# Side-chain replacements in a minibinder against an HPt domain

The binder covered a largely helical surface of an HPt domain-containing protein from Phycisphaerales, where a stretch of hydrophobic side chains was bordered by acidic ones. Every structure described here was computed, and every verdict on binding came from a prediction rather than a measurement.

Target sequence: MTYVENYIMDYQPQDILDENIVAELLDVGDAEFLQDLFETYIQDAHEKIDGMTKALATQDANTLGKLAHTFKGASGNIGAIKLSQIAEKLQHMGHQDQLEGVEAVVADLIELYQLVEQAMKVKMQELQ

Starting binder, 64 residues: SIQVNEDALAALSDEQRRAIHRVLGFLEAVPTPEAQELFERLVRKPASPANAEEVIRTVREAMA

Predicted complex (target, then binder):
Amino acid sequence: MTYVENYIMDYQPQDILDENIVAELLDVGDAEFLQDLFETYIQDAHEKIDGMTKALATQDANTLGKLAHTFKGASGNIGAIKLSQIAEKLQHMGHQDQLEGVEAVVADLIELYQLVEQAMKVKMQELQ
Amino acid sequence: SIQVNEDALAALSDEQRRAIHRVLGFLEAVPTPEAQELFERLVRKPASPANAEEVIRTVREAMA
């Protein structure tokens, strides 16, 4: 169990979705507002991740950097702080035309994004 | 758009102001009709600044 416990704790709950930020958003809006905000983010995130994947496949560093920049902004503002930090790394790598190792960073972003999306869906269900 | 409601927004707590600035930053990163409607819902311009503050406060009280 020790090895499994260490692996599971690679991402702390605040690394996935900052509950203080979510609480502030819920306080200024309401449950319906937060649900609509998360749904809007998820739809946009799917489009941006698809775009980053395609930019990587064509070695388009400029497009990758631009999409990572906006994904960083979207993610940070809704409480996905660690995801935003990974997106910032991709932004810098794309802007510097440094695609070596980018594939691994995109994979890390996608993995954490899936955890963020699940956390958002759990939160939306709790607000129903 | 945010300039129109600045007086009403200035009456909010620091926490409330942070959250509204986050939604503005979100709209800048996600410039879609859906995101714009979400931002406008929070800062909808009433006939006066007092009405905007009242709407925000009423929603907040209903959630408490």
């Amino acid at each position: 169990m020790t090895y499994v416990e260490n692996y599971i704790m690679d991402y702390q709950p605040q690394d996935i979705l900052d509950e203080n930020i979510v609480a502030e958003l819920l306080d200024v809006g309401d449950a319906e507002f937060l649900q609509d905000l998360f749904e809007t983010y998820i739809q946009d995130a799917h489009e941006k991740i698809d775009g980053m994947t395609k930019a990587l496949a064509t070695q388009d560093a400029n497009t990758l950097g631009k999409l990572a920049h906006t994904f960083k902004g979207a993610s940070g503002n809704i409480g996905a702080i660690k995801l935003s930090q990974i997106a910032e790394k991709l932004q810098h790598m794309g802007h510097q035309d440094q695609l070596e190792g980018v594939e691994a960073v995109v994979a890390d972003l996608i993995e954490l994004y899936q955890l963020v999306e699940q956390a958002m869906k759990v939160k939306m269900q709790e607000l129903q | 758009s945010i300039q129109v409601n600045e007086d009403a927004l200035a009456a909010l707590s620091d926490e409330q102001r942070r959250a509204i600035h986050r939604v503005l930053g979100f709209l800048e990163a996600v410039p879609t009709p859906e995101a714009q409607e979400l931002f406008e819902r929070l800062v909808r311009k009433p006939a006066s600044p007092a009405n905007a503050e009242e709407v925000i406060r009423t929603v907040r009280e209903a959630m408490a």

The binder's second helix supplied much of the starting interface. Its Phe26 sat among the target's Leu37, Thr40, Tyr41, Ala74 and Ile78, while its Arg18 and Arg22 formed salt bridges with target Glu24. From the third helix, Leu38 and Leu42 rested against target Phe33, and Arg41 paired with target Asp36.

Each trial was built on, and compared with, the best design so far, called the reference. Replacements were carried forward only where stated.

## Trial 1: Ala19His and Arg22Glu

In the binder's second helix, Ala19 touched target Val28, and Arg22 lay against target Ile21 and Asn77 while pairing with Glu24. The variant ranked far worse. It could not be placed on the target with confidence. Glutamate probably turned an attraction to Glu24 into repulsion, and histidine may have crowded Val28, but the two effects were not separated.

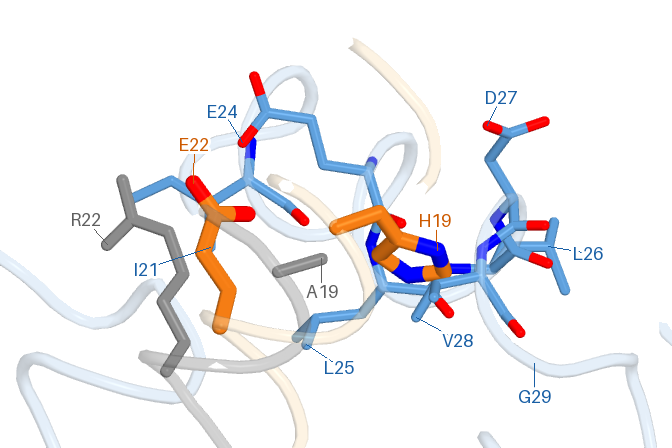
Ala19His and Arg22Glu overlaid on the reference pose near target Ile21, Glu24 and Val28, with old side chains gray, new ones orange and target residues blue. Each close-up shows one of several predicted models, with close polar atoms joined by dashes; a bond that most other predictions lack is treated as absent in the text.

## Trial 2: Leu38Ala

Leu38, in the binder's third helix, nestled against target Phe33, Asp36 and Leu37. Predicted affinity was lower with alanine, which made no lasting contact. Binder Arg41 and Leu42 also lost their partners, while the fourth helix picked up target Val28, Phe33 and Leu37. Leucine's bulk apparently helped to seat the third helix.

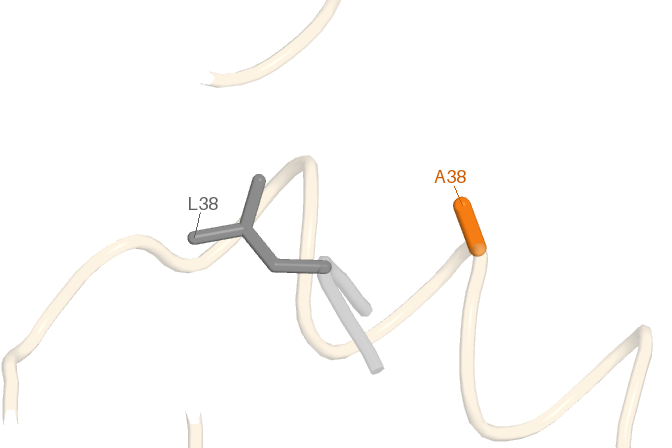
Leu38Ala with the old binder overlaid on the new pose and no target residue near enough to draw.

## Trial 3: Leu42Gln and Val59Ile

Binder Leu42 spanned target Val28 and Phe33 from the third helix, whereas Val59 in the fourth had no regular partner. The pair ranked lower. Gln42 kept Phe33 but lost Val28, Ile59 stayed out of contact, and binder Lys45 gained a salt bridge to target Glu32. A polar amide on a hydrophobic patch was the likelier cost, though it was not tested alone.

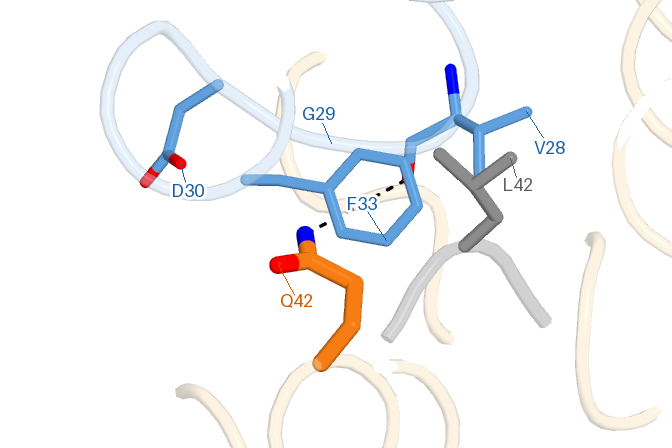
Leu42Gln beside target Val28 and Phe33, with the old binder overlaid on the new pose.

## Trial 4: Thr32Phe

Thr32, in the loop after the binder's second helix, only grazed target Thr40. With phenylalanine there, the design ranked far lower. The ring added no real contact, and the binder shifted, pulling Leu38 off target Phe33 and Leu37, and Leu42 off Val28. The loop may have been unable to take that bulk without displacing the next helix.

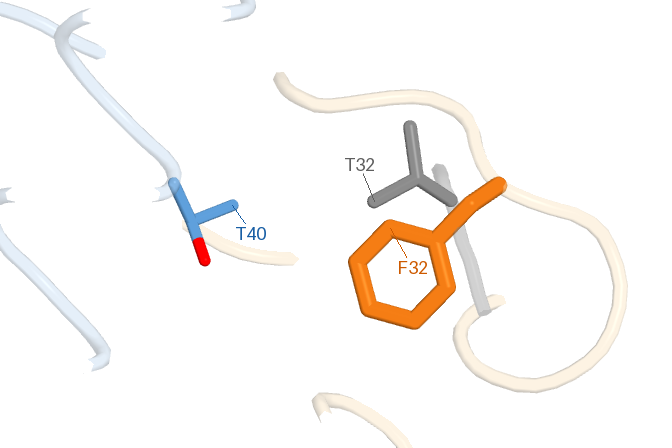
Thr32Phe next to target Thr40.

## Trial 5: Arg41Met

The binder's Arg41 formed a salt bridge from the third helix to target Asp36. Methionine ranked worse, and it merely brushed Phe33 and Asp36. Because it is also long and flexible, the missing positive charge was the probable cause.

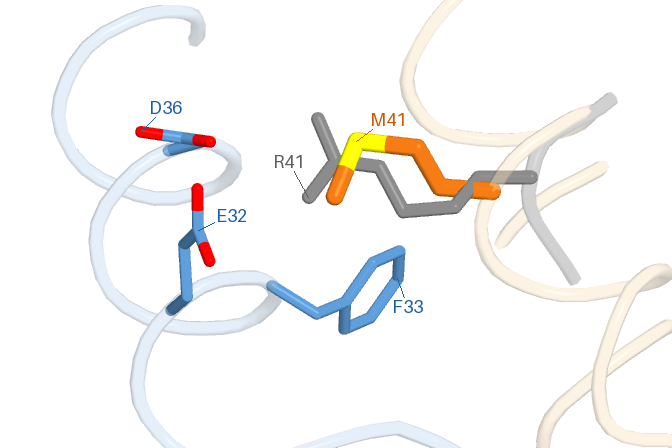
Arg41Met near target Glu32, Phe33 and Asp36.

## Trial 6: Phe26Tyr

Binder Phe26 occupied the pocket lined by target Leu37, Thr40, Tyr41, Ala74 and Ile78. Adding a hydroxyl lowered predicted affinity. Tyrosine hydrogen-bonded to the backbone of Tyr41 but no longer reached Ile78, and binder Ala29 lost its backbone hydrogen bond to target Lys48. The new bond seemingly did not repay a poorer fit of the ring.

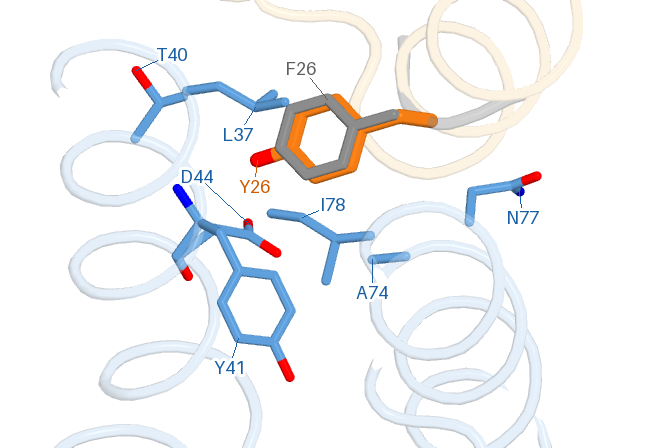
Phe26Tyr among target Leu37, Thr40, Tyr41, Ala74 and Ile78.

## Trial 7: Gly25Leu and Phe26Tyr

Here the replacement of the pocket phenylalanine was joined by one at binder Gly25, which scarcely met target Asn77. This combination ranked below the reference. Leu25 did settle against Asn77, and Tyr26 again bonded to the backbone of Tyr41, but the ring lost Thr40 and Ile78, and the Ala29 bond to target Lys48 disappeared. The added packing evidently could not offset the tyrosine.

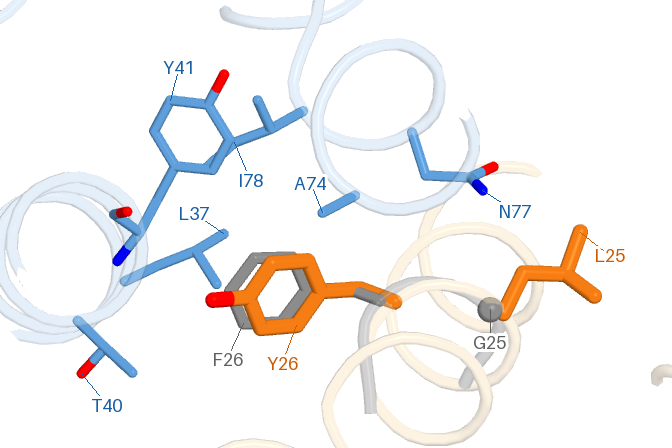
Gly25Leu and Phe26Tyr near target Leu37, Tyr41, Ala74 and Asn77.

## Trial 8: Met63Tyr

Met63, near the end of the binder's fourth helix, had no consistent contact with the target. Predicted affinity was essentially unchanged, and the replacement was not kept. Tyrosine stayed clear of the target too, which probably explained the indifference.

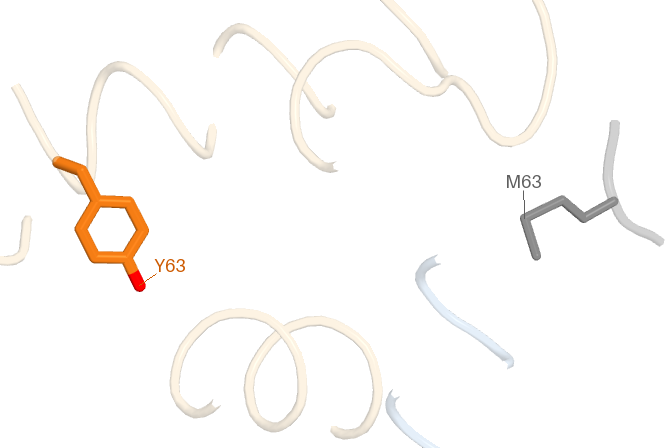
Met63Tyr with the old binder overlaid on the new pose and no target residue within drawing range.

## Trial 9: Ile20Trp and Phe26Leu

Both positions lay in the binder's second helix, Ile20 without a stable target partner and Phe26 in its pocket. The design ranked much worse. Trp20 reached target Val28, while Leu26 held Leu37, Ala74 and Ile78 and gained Asn77, but gave up Thr40 and Tyr41. Leucine may have underfilled the pocket, although the large tryptophan could have shared the blame.

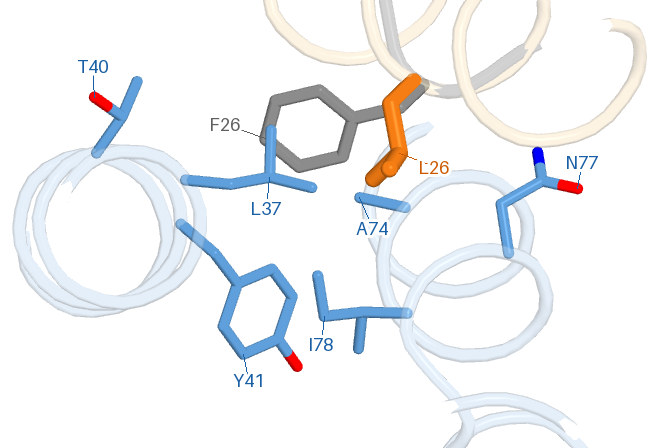
Phe26Leu among target Leu37, Thr40, Tyr41, Ala74, Asn77 and Ile78.

## Trial 10: Val30Ala and Arg41His

The binder's loop residue Val30 leaned on target Asp44, and Arg41 paired with target Asp36. Predicted affinity fell steeply. Ala30 still touched Asp44, whereas His41 lay against Glu32 and Phe33 with no salt bridge. Histidine is shorter and mostly uncharged, so this echoed the methionine result, and the smaller loop residue may have added to the loss.

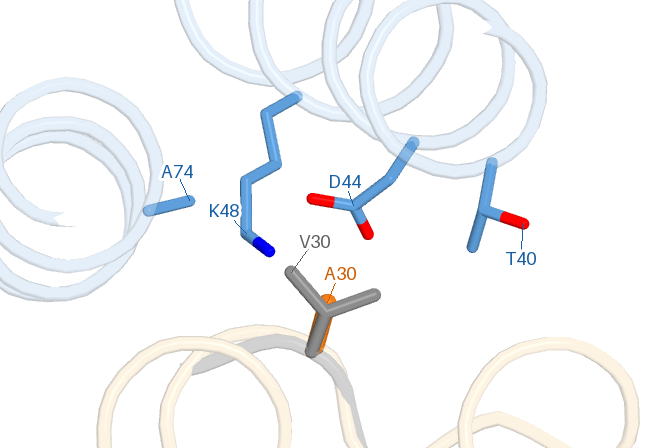
Val30Ala near target Thr40, Asp44, Lys48 and Ala74.

## Trial 11: Leu38Gly

This trial removed the binder side chain that covered target Phe33, Asp36 and Leu37. It ranked far lower than the reference. Like alanine, glycine held no contact with the target. Its tendency to destabilize helices could explain why the penalty was larger.

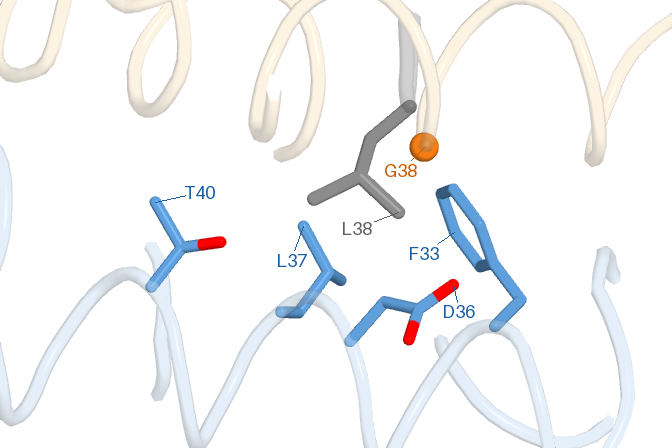
Leu38Gly opposite target Phe33, Asp36, Leu37 and Thr40.

## Trial 12: Glu15Asp and Phe26Glu

Glu15, early in the binder's second helix, made only glancing contact with target Glu24, and Phe26 filled the hydrophobic pocket. Predicted affinity was much lower, and no reliable pose emerged. Burying a carboxylate in place of an aromatic ring was the most plausible cause, though the milder change at position 15 was not isolated.

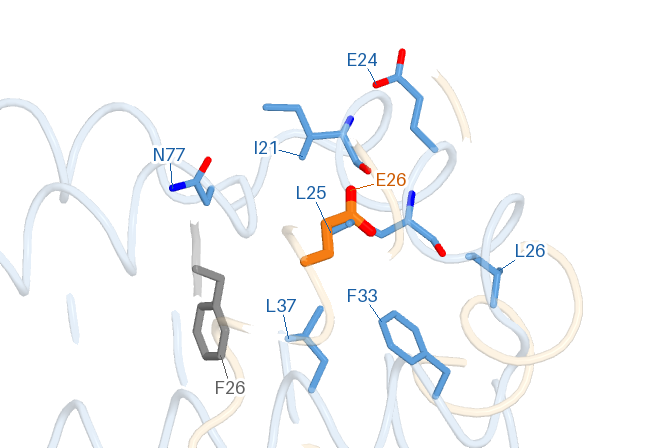
Phe26Glu overlaid on the reference pose, with target Ile21, Leu25, Phe33, Leu37 and Asn77 among the residues drawn.

## Trial 13: Val23Trp and Arg41Tyr

Binder Val23 touched target Phe33 from the second helix, and Arg41 bridged to target Asp36. The aromatic pair ranked worse. Trp23 met Leu37 instead of Phe33, while Tyr41 of the binder lay against target Asp30 and Phe33 and hydrogen-bonded to Asp30. These contacts apparently did not make up for the ones surrendered, including the salt bridge.

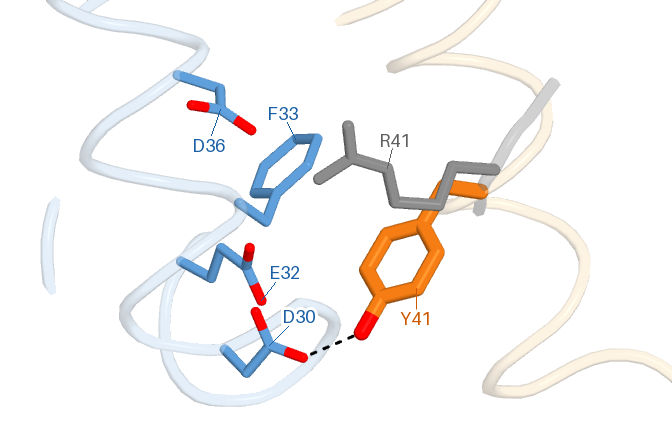
Arg41Tyr near target Asp30, Glu32, Phe33 and Asp36.

## Trial 14: Glu15Lys

This replacement reversed the charge of binder Glu15, which sat just within reach of target Glu24. Predicted affinity was higher, and the variant became the reference. Lys15 lay along Glu24, Asp27 and Val28 and formed a salt bridge with Asp27. It probably relieved repulsion at this acidic edge while adding both attraction and packing.

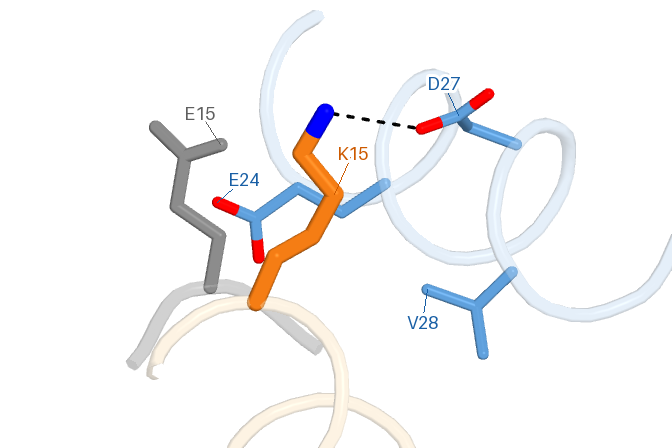
Glu15Lys beside target Glu24, Asp27 and Val28.

## Trial 15: Ala8Asn

Ala8, in the binder's first helix, had no persistent target contact. Asparagine ranked lower than the Lys15 reference. It made no contact either, yet binder Lys15 lost Val28 and its salt bridge to Asp27, and Arg22 traded target Leu25 for Asn77. Asparagine suits helices less well than alanine, so the effect may have travelled through the binder's fold.

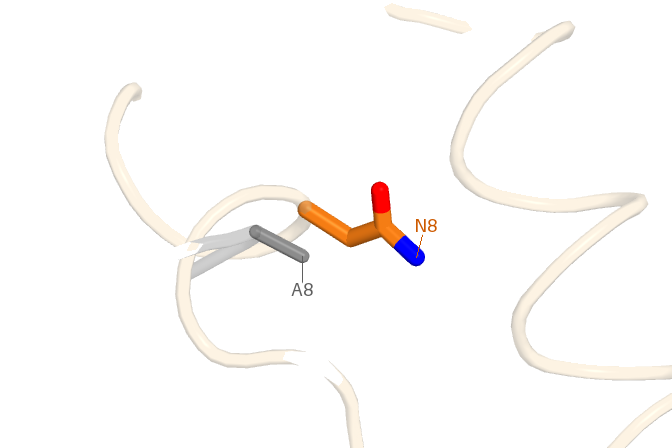
Ala8Asn, with no target residue close enough to show.

## Trial 16: Lys15Ala and Leu38Ile

In the reference, binder Lys15 touched target Glu24 and Val28 and paired with Asp27, while Leu38 reached target Phe33, Asp36, Leu37 and Thr40. Together the replacements lowered predicted affinity. Ala15 retained only Glu24, and Ile38 only Phe33 and Asp36, with other contacts rearranging around them. Either the lost charge or isoleucine's different branching could have been responsible.

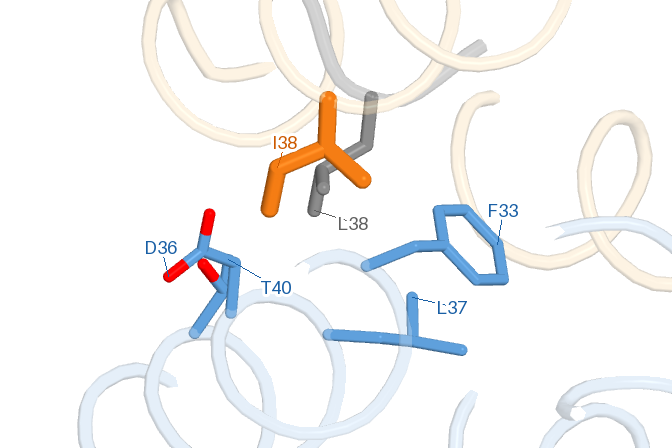
Leu38Ile facing target Phe33, Asp36, Leu37 and Thr40.

## Trial 17: Val4Ile and Glu54Arg

Neither Val4, in the binder's opening loop, nor Glu54, in its fourth helix, was in regular contact with the target. The variant ranked better and became the reference, carrying both replacements along with Lys15. The new side chains also stayed off the target, though binder Lys45 gained contact with target Val28. The contacts did not really explain the gain. Improved internal packing or a more positive charge near an acidic target were both possible.

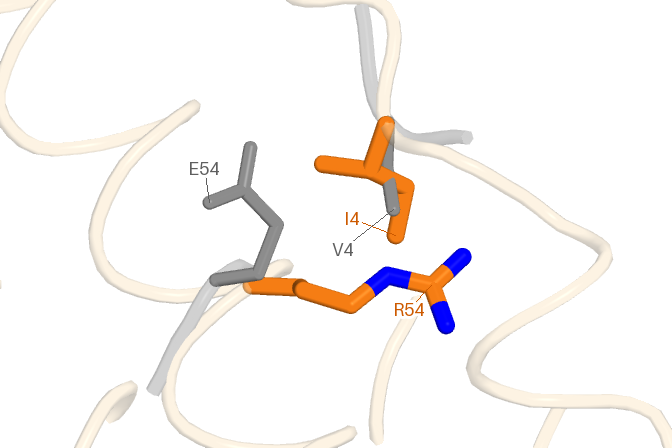
Val4Ile and Glu54Arg, with no target residue near enough to appear.

## Trial 18: Arg22Lys and Val30His

Binder Arg22 now rested on target Ile21, and Val30 on target Asp44. These replacements ranked far worse, and the model found no convincing placement for the binder. Lysine preserved the charge, so the trouble may have been the loss of arginine's broad guanidinium group or the bulkier histidine in the loop.

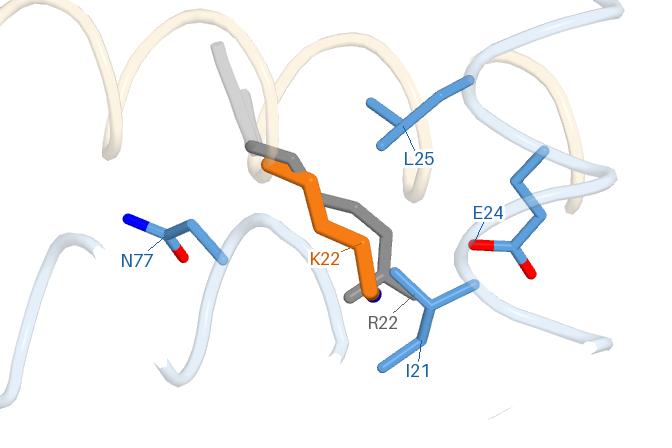
Arg22Lys near target Ile21, Glu24, Leu25 and Asn77.

## Trial 19: Val30Ile and Thr32Pro

Both residues belonged to the loop between the binder's second and third helices, with Val30 against target Asp44 and Thr32 skimming Thr40. Predicted affinity was far lower. Ile30 kept Asp44, and Pro32 had no lasting contact. Despite some new packing elsewhere, binder Lys15 and Gln16 lost target Val28, and Ala29 lost Thr70. Proline may have distorted the loop, but the isoleucine could not be ruled out.

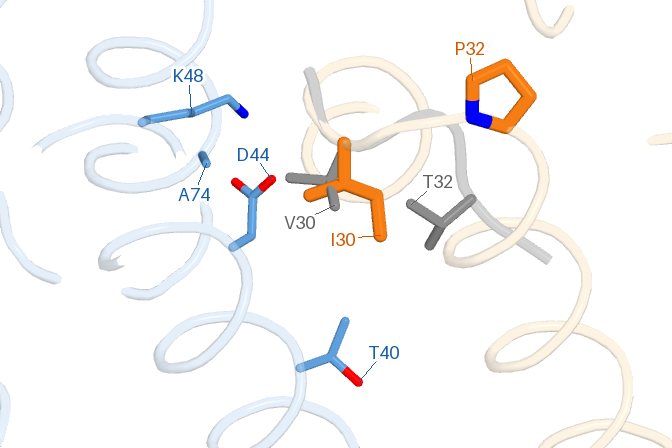
Val30Ile and Thr32Pro near target Thr40, Asp44, Lys48 and Ala74.

## The resulting design

The best design overall came from trial 17 and carried Val4Ile, Glu15Lys and Glu54Arg. It ranked far better than the start, and its interface was predicted with confidence.

Final binder: SIQINEDALAALSDKQRRAIHRVLGFLEAVPTPEAQELFERLVRKPASPANAERVIRTVREAMA

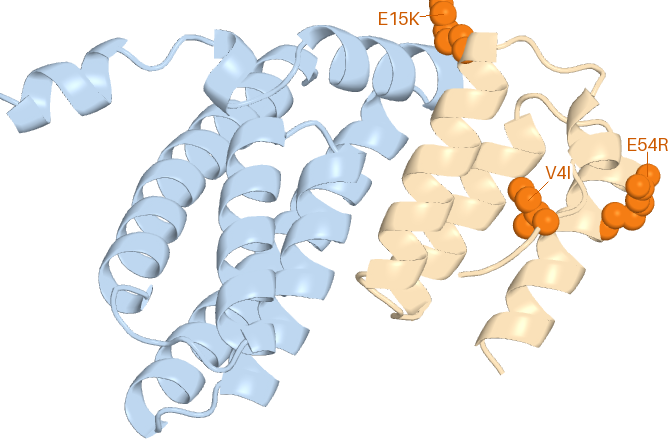
The whole final complex, with the target pale blue, the binder pale orange and the side chains that differ from the start as orange spheres.

## What this target wanted from a binder

The predictions favored a hydrophobic center, with phenylalanine at binder position 26 in the pocket around target Leu37, Tyr41 and Ile78, and leucine at position 38 over Phe33 and Leu37. Leu42, Val23 and Ala19 completed the cover of target Phe33 and Val28, although they were changed only in pairs. Ala29 contributed a backbone hydrogen bond to target Lys48.

Around that center, the predictions favored long, positive binder side chains facing the target's acids: Lys15 at Asp27 and Arg41 at Asp36. The final model also paired Arg18 with Glu24 and Lys45 with Asp30, but neither position was varied. Ile4 and Arg54 helped as a pair, for uncertain reasons.

The predictions argued against a polar group at position 26, a small residue at 38, an acid at 15 and loss of the charge at 41. Every variant that altered Arg22, Val30 or Thr32 ranked far lower, though only Thr32Phe was tested alone. An added hydrogen bond or packing contact was no guarantee of higher predicted affinity when existing contacts were given up for it.